Designing a minibinder for an AbiEi family antitoxin

The target is a type IV toxin-antitoxin system AbiEi family antitoxin from Adlercreutzia equolifaciens, possibly just one domain of it.

Target sequence: DQIPATRMVSGSSFVRVSTVGATMLDVAADPDLSGGLDNAATVIAELAWENNRFMDDVLTAAPAHSAAAVRRLGWILEHVAEIDGLDDLARASTKKGASPSYLSPNAPRGGSLNVRWNIFMNKEVDPDI

Starting binder sequence: SPLPPRINIIINIRLPDGGALVVRAIRDVPDPDDPEEVAAEVERVLREALELIPDPEGVRARVYVFQLN

All structures and effects on binding described here are computed predictions, not measurements.

1. Suppose someone swaps in R24T. Would that be an upgrade for binding? Prediction: yes, an upgrade. On the binder's second strand, Arg24 forms a salt bridge with the target's Asp26, but also presses against the target's Arg16, a like charge. Threonine gives up these side-chain contacts and keeps the backbone hydrogen bond to Arg16. Relief of repulsion may outweigh the lost salt bridge, though the binder also shifts position, which blurs the cause. R24T is carried forward.

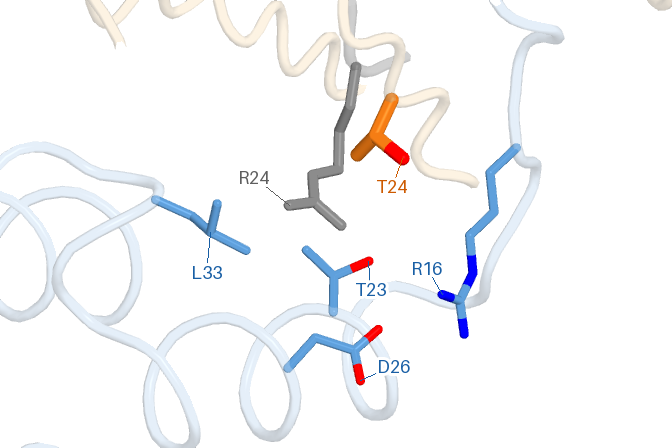
R24T beside target residues Arg16, Thr23, Asp26 and Leu33, with the old side chain gray, the new one orange and the target's residues blue. In every panel, a dashed line is a polar contact in that particular model; the text goes by what most predictions agree on, which may be fewer bonds.

2. What's the verdict on R62K? Prediction: very favourable, with binding much improved. In the best design so far, Arg62 on the third strand rests against the target's Glu50 and forms a salt bridge with it alone. Lysine bridges both Glu46 and Glu50, as arginine does in the starting pose. Its compact charged tip plausibly fits better between these helix glutamates now that the binder has shifted. R62K is kept.

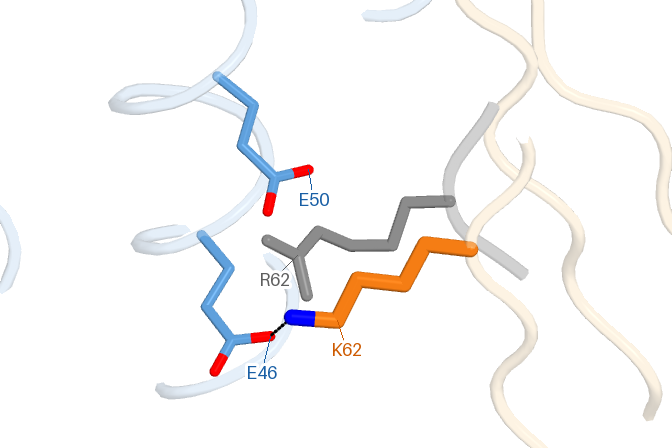
R62K with the target's Glu46 and Glu50.

3. Would I10V be a step backward for this binder? Prediction: yes, binding worsens sharply. Ile10, on the first strand, only grazes the target's Val27. Valine, one carbon smaller, has no lasting target contact, while the binder's Leu52 comes to rest on the target's Arg7. So faint a lost contact hardly explains so large a drop; the extra carbon may matter for the binder's own packing. Ile10 stays.

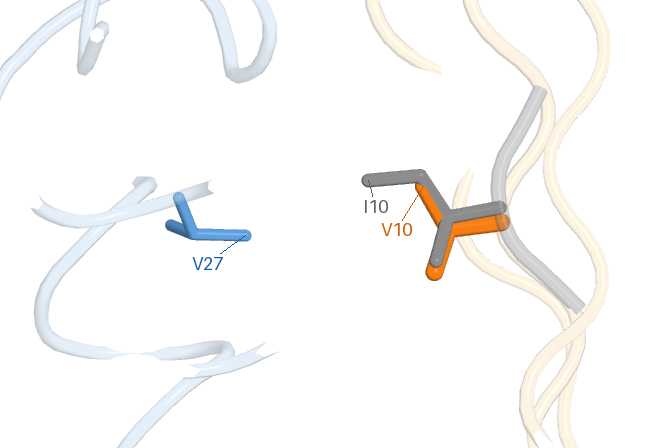
I10V near the target's Val27.

4. Could Y64R weaken the interaction with the target? Prediction: yes, it likely weakens it. Tyr64, on the third strand, lies against the target's Val43 and hydrogen-bonds to Glu46. Arginine makes a salt bridge with Glu46 but leaves Val43. Elsewhere, the binder's Gly18 backbone bonds to target Arg53, and its Leu21 meets target Ile3. These gains apparently cannot replace a ring that serves a nonpolar and a polar neighbour at once. The edit is dropped.

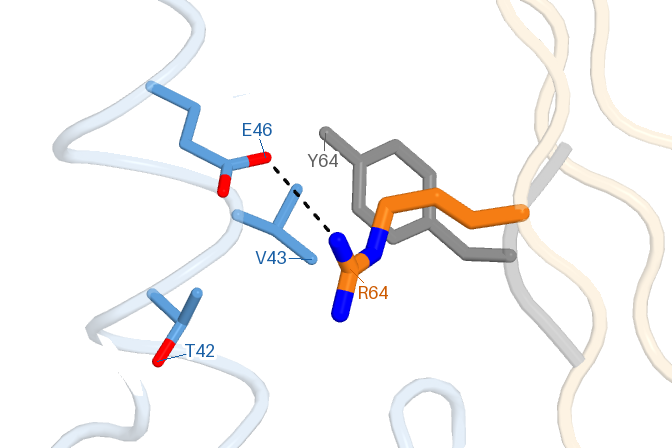
Y64R with the target's Thr42, Val43 and Glu46.

5. Suppose we put in I53L. Would binding get an upgrade? Prediction: no, more of a wash. Position 53 lies in a binder loop, and neither isoleucine nor leucine keeps in touch with the target. Exchanging two hydrophobic side chains of equal size presumably disturbs little here. The best design so far retains Ile53.

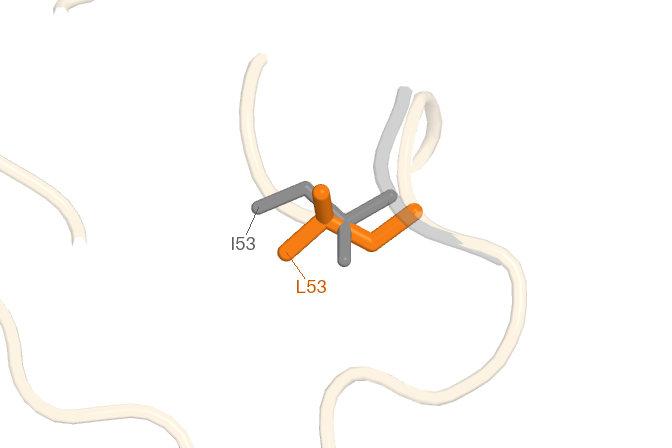
I53L, with no target residue close enough to be drawn.

6. What's the verdict on F66L? Prediction: very unfavourable, with much weaker binding. Phe66, on the third strand, spreads across the target's Ser34, Asn39 and Val43. Leucine reaches Ser34 and Val43 but misses Asn39. The binder's Tyr64 also loses its Val43 contact and its hydrogen bond to Glu46, merely leaning on that glutamate, while Lys62 settles against target Glu50. The phenyl ring seems both to fill this site and to position its neighbour. Phe66 remains.

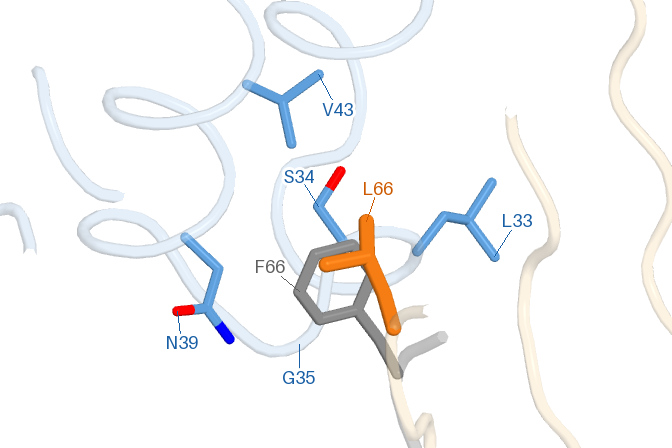
F66L among the target's Leu33, Ser34, Gly35, Asn39 and Val43.

7. Would N12L set this binder back? Prediction: yes, binding gets much worse. Asn12, on the first strand, touches the target's Leu47 and hydrogen-bonds to Glu50. Leucine lies against both but cannot make that bond. A greasy group pressed against a carboxylate is probably a poor substitute for a small polar amide, even with Leu47 nearby. The candidate is set aside.

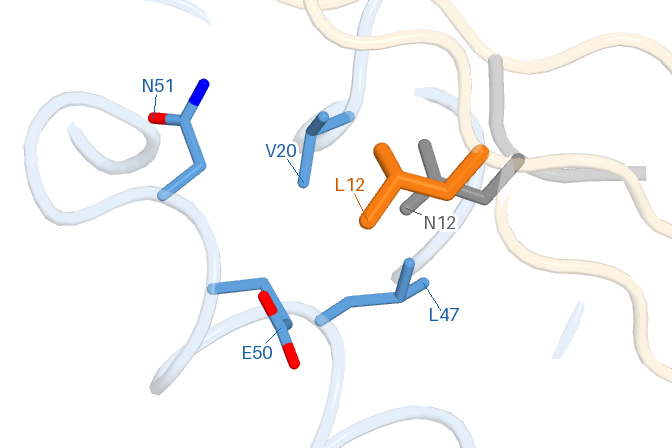
N12L with the target's Val20, Leu47, Glu50 and Asn51.

8. Could R6E loosen the hold on the target? Prediction: yes, it likely does. Neither arginine nor glutamate at this first-strand position has a persistent target contact, so the contacts offer no explanation. Reversing a charge could alter longer-range electrostatics or the binder's own stability, but that is conjecture. Arg6 is retained.

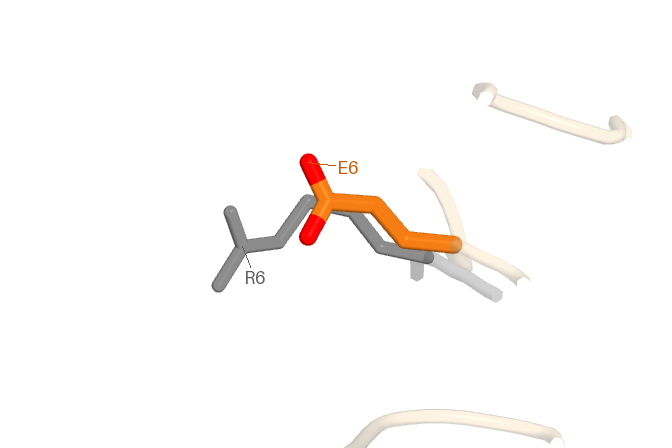
R6E, with no target residue within drawing range.

9. Suppose someone tries T24V. Would that be an upgrade? Prediction: no, a large downgrade in binding. Valine preserves the backbone hydrogen bond to the target's Arg16, and the binder's Arg14 gains a contact with target Glu50, so no lost contact accounts for the result. Valine has nearly threonine's shape, with a methyl replacing the hydroxyl, which suggests that polarity matters beside Arg16. Thr24 stays.

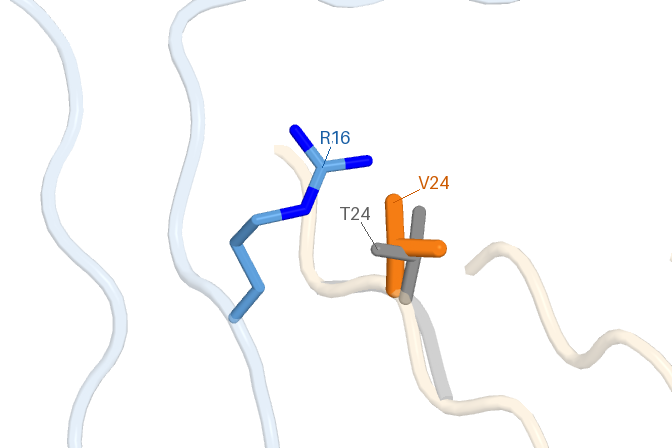
T24V next to the target's Arg16.

10. What's the verdict on N12K? Prediction: strongly unfavourable, with far weaker binding. Lysine keeps the contact that Asn12 has with the target's Leu47 and turns the hydrogen bond to Glu50 into a salt bridge. The binder's Arg14 also bonds to target Asn51. These contacts do not explain the drop, though lysine may crowd a glutamate already paired with the binder's Lys62. Taken with leucine, it suggests a preference for a short, neutral, polar side chain. Asn12 stays.

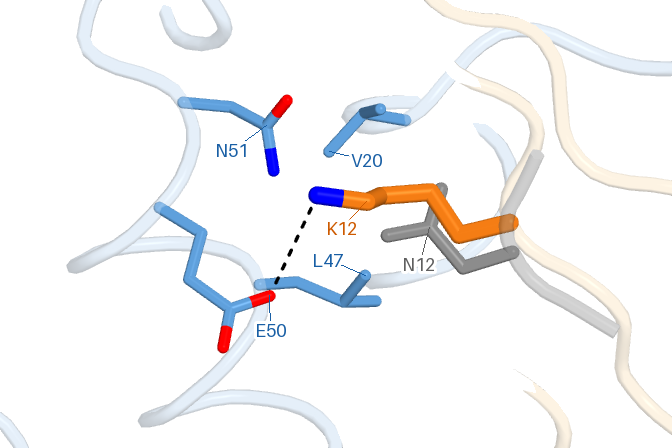
N12K with the target's Val20, Leu47, Glu50 and Asn51.

11. Would F66W be a step backward? Prediction: yes, binding worsens. Tryptophan keeps phenylalanine's contacts with the target's Ser34, Asn39 and Val43, adds Gly35 and hydrogen-bonds to the Ser34 backbone. More contact need not mean a better fit, and the double ring may be slightly oversized. Since it costs less than leucine, the site appears to prefer an aromatic ring of phenylalanine's size. The edit is not kept.

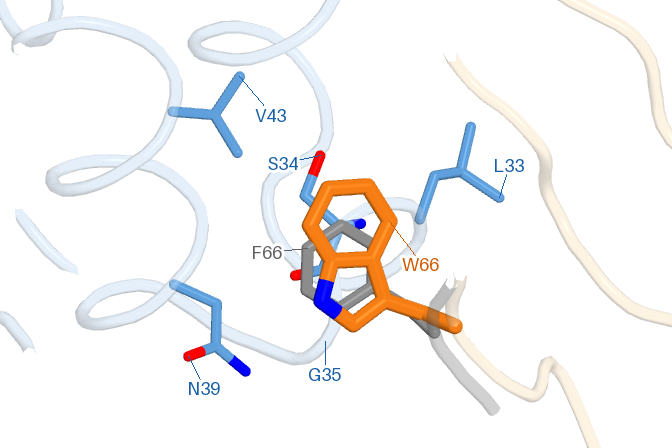
F66W among the target's Leu33, Ser34, Gly35, Asn39 and Val43.

12. Could E48Q weaken the interaction? Prediction: unlikely; it should strengthen it. Glu48, on the binder's helix, rests on the target's Ser10, whereas glutamine lies against Val15, a target strand residue that the binder's Val23 also touches. A neutral amide is probably easier than a carboxylate to tuck against this nonpolar spot, because it gives up surrounding water more readily. E48Q joins R24T+R62K in the best design so far.

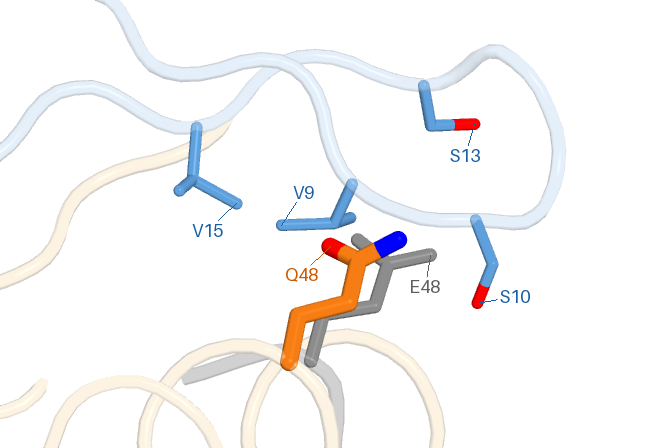
E48Q with the target's Val9, Ser10, Ser13 and Val15.

13. Suppose V22F goes in. Would that be an upgrade for binding? Prediction: no, a severe downgrade. Val22, on the second strand, pairs its backbone with the target's Ser18 and nestles against Val20 and Thr23. With phenylalanine, the complex cannot be modelled reliably, so its contacts are unknown. A likely reason is that the ring overfills a snug space and disrupts the strand pairing. Val22 is retained.

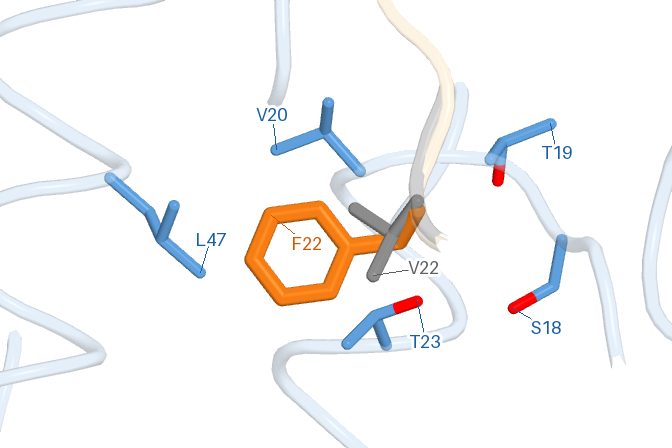
V22F with the target's Ser18, Thr19, Val20, Thr23 and Leu47.

14. What's the verdict on K62E? Prediction: very unfavourable, with binding greatly weakened. The salt bridges from Lys62 to the target's Glu46 and Glu50 vanish, and the new glutamate sits close to the like charge of Glu50. The binder's Leu21 picks up target Val17, apparently to little avail. Together with the arginine comparison, this points to a site that wants a well-placed positive charge. Lys62 remains.

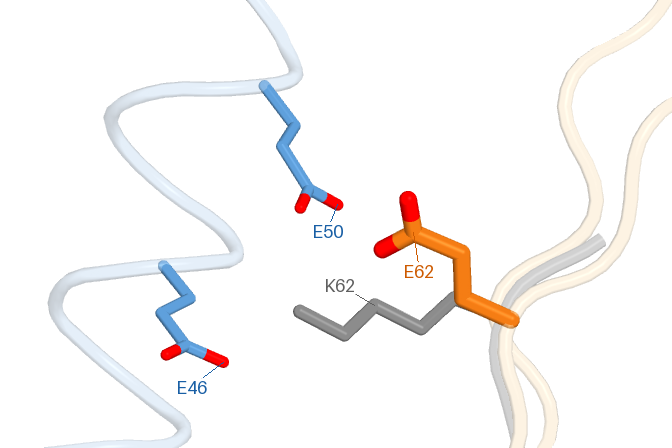
K62E facing the target's Glu46 and Glu50.

15. Would R27Y move this binder backward? Prediction: yes, binding worsens considerably. Arg27, on the second strand, hydrogen-bonds to the backbone of the target's Phe14. Tyrosine loses that bond and leans on Ser13. Meanwhile the binder's Ala25 gains contact with target Val15, and its Gln48 loses it. A long, flexible hydrogen-bond donor seems to secure this end of the strand better than a rigid ring. The candidate is discarded.

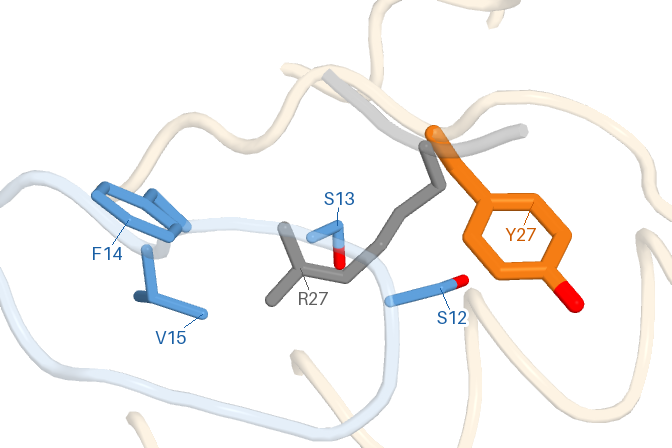
R27Y alongside the target's Ser12, Ser13, Phe14 and Val15.

16. Could T24I weaken the interaction with the target? Prediction: yes, it likely weakens it a great deal. The backbone hydrogen bond to the target's Arg16 survives, but the binder's Val23 loses target Val15, while its Leu21 gains target Ile3 and Val17. Isoleucine, like valine, shares threonine's branching and lacks its hydroxyl. With arginine also behind threonine, the position appears to suit something small, polar and uncharged. Thr24 stays.

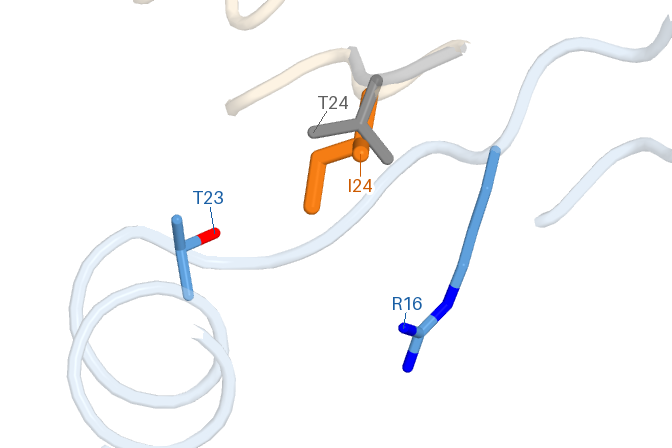
T24I beside the target's Arg16 and Thr23.

The best design overall carries R24T+R62K+E48Q. It is predicted to bind far better than the starting design, and its interface is modelled with confidence.

Final binder sequence: SPLPPRINIIINIRLPDGGALVVTAIRDVPDPDDPEEVAAEVERVLRQALELIPDPEGVRAKVYVFQLN

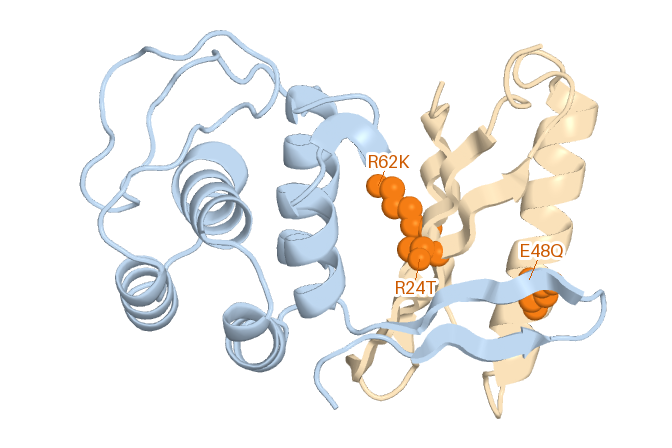
The whole final complex, with the target pale blue, the binder pale orange and the side chains that differ from the start as orange spheres.

So what does this target want from a binder? Along its strand, the predictions favour backbone pairing of binder Val22 and Thr24 with target Ser18 and Arg16. They favour a compact hydrophobic side chain at 22, a small polar one at 24 and arginine at 27 to reach the target's Phe14 backbone. Binder Val23 and a neutral Gln48 cover target Val15.

Along the target's helices, they favour binder Lys62 between Glu46 and Glu50, Tyr64 across Val43 and Glu46, and Phe66 over Ser34, Asn39 and Val43. Binder Asn12 is preferred beside target Leu47, although its hydrogen bond to Glu50 is absent from the final model. Binder Asn8 and Leu68 also engage target Leu33, but no edit tests them.

The predictions advise against bulk at binder position 22, hydrophobic groups or arginine at 24, tyrosine at 27, negative charge at 48 or 62, leucine or lysine at 12, and replacing the rings at 64 and 66, even for a new salt bridge or hydrogen bond. They also favour keeping the binder's Arg6 and Ile10, despite how little either touches the target.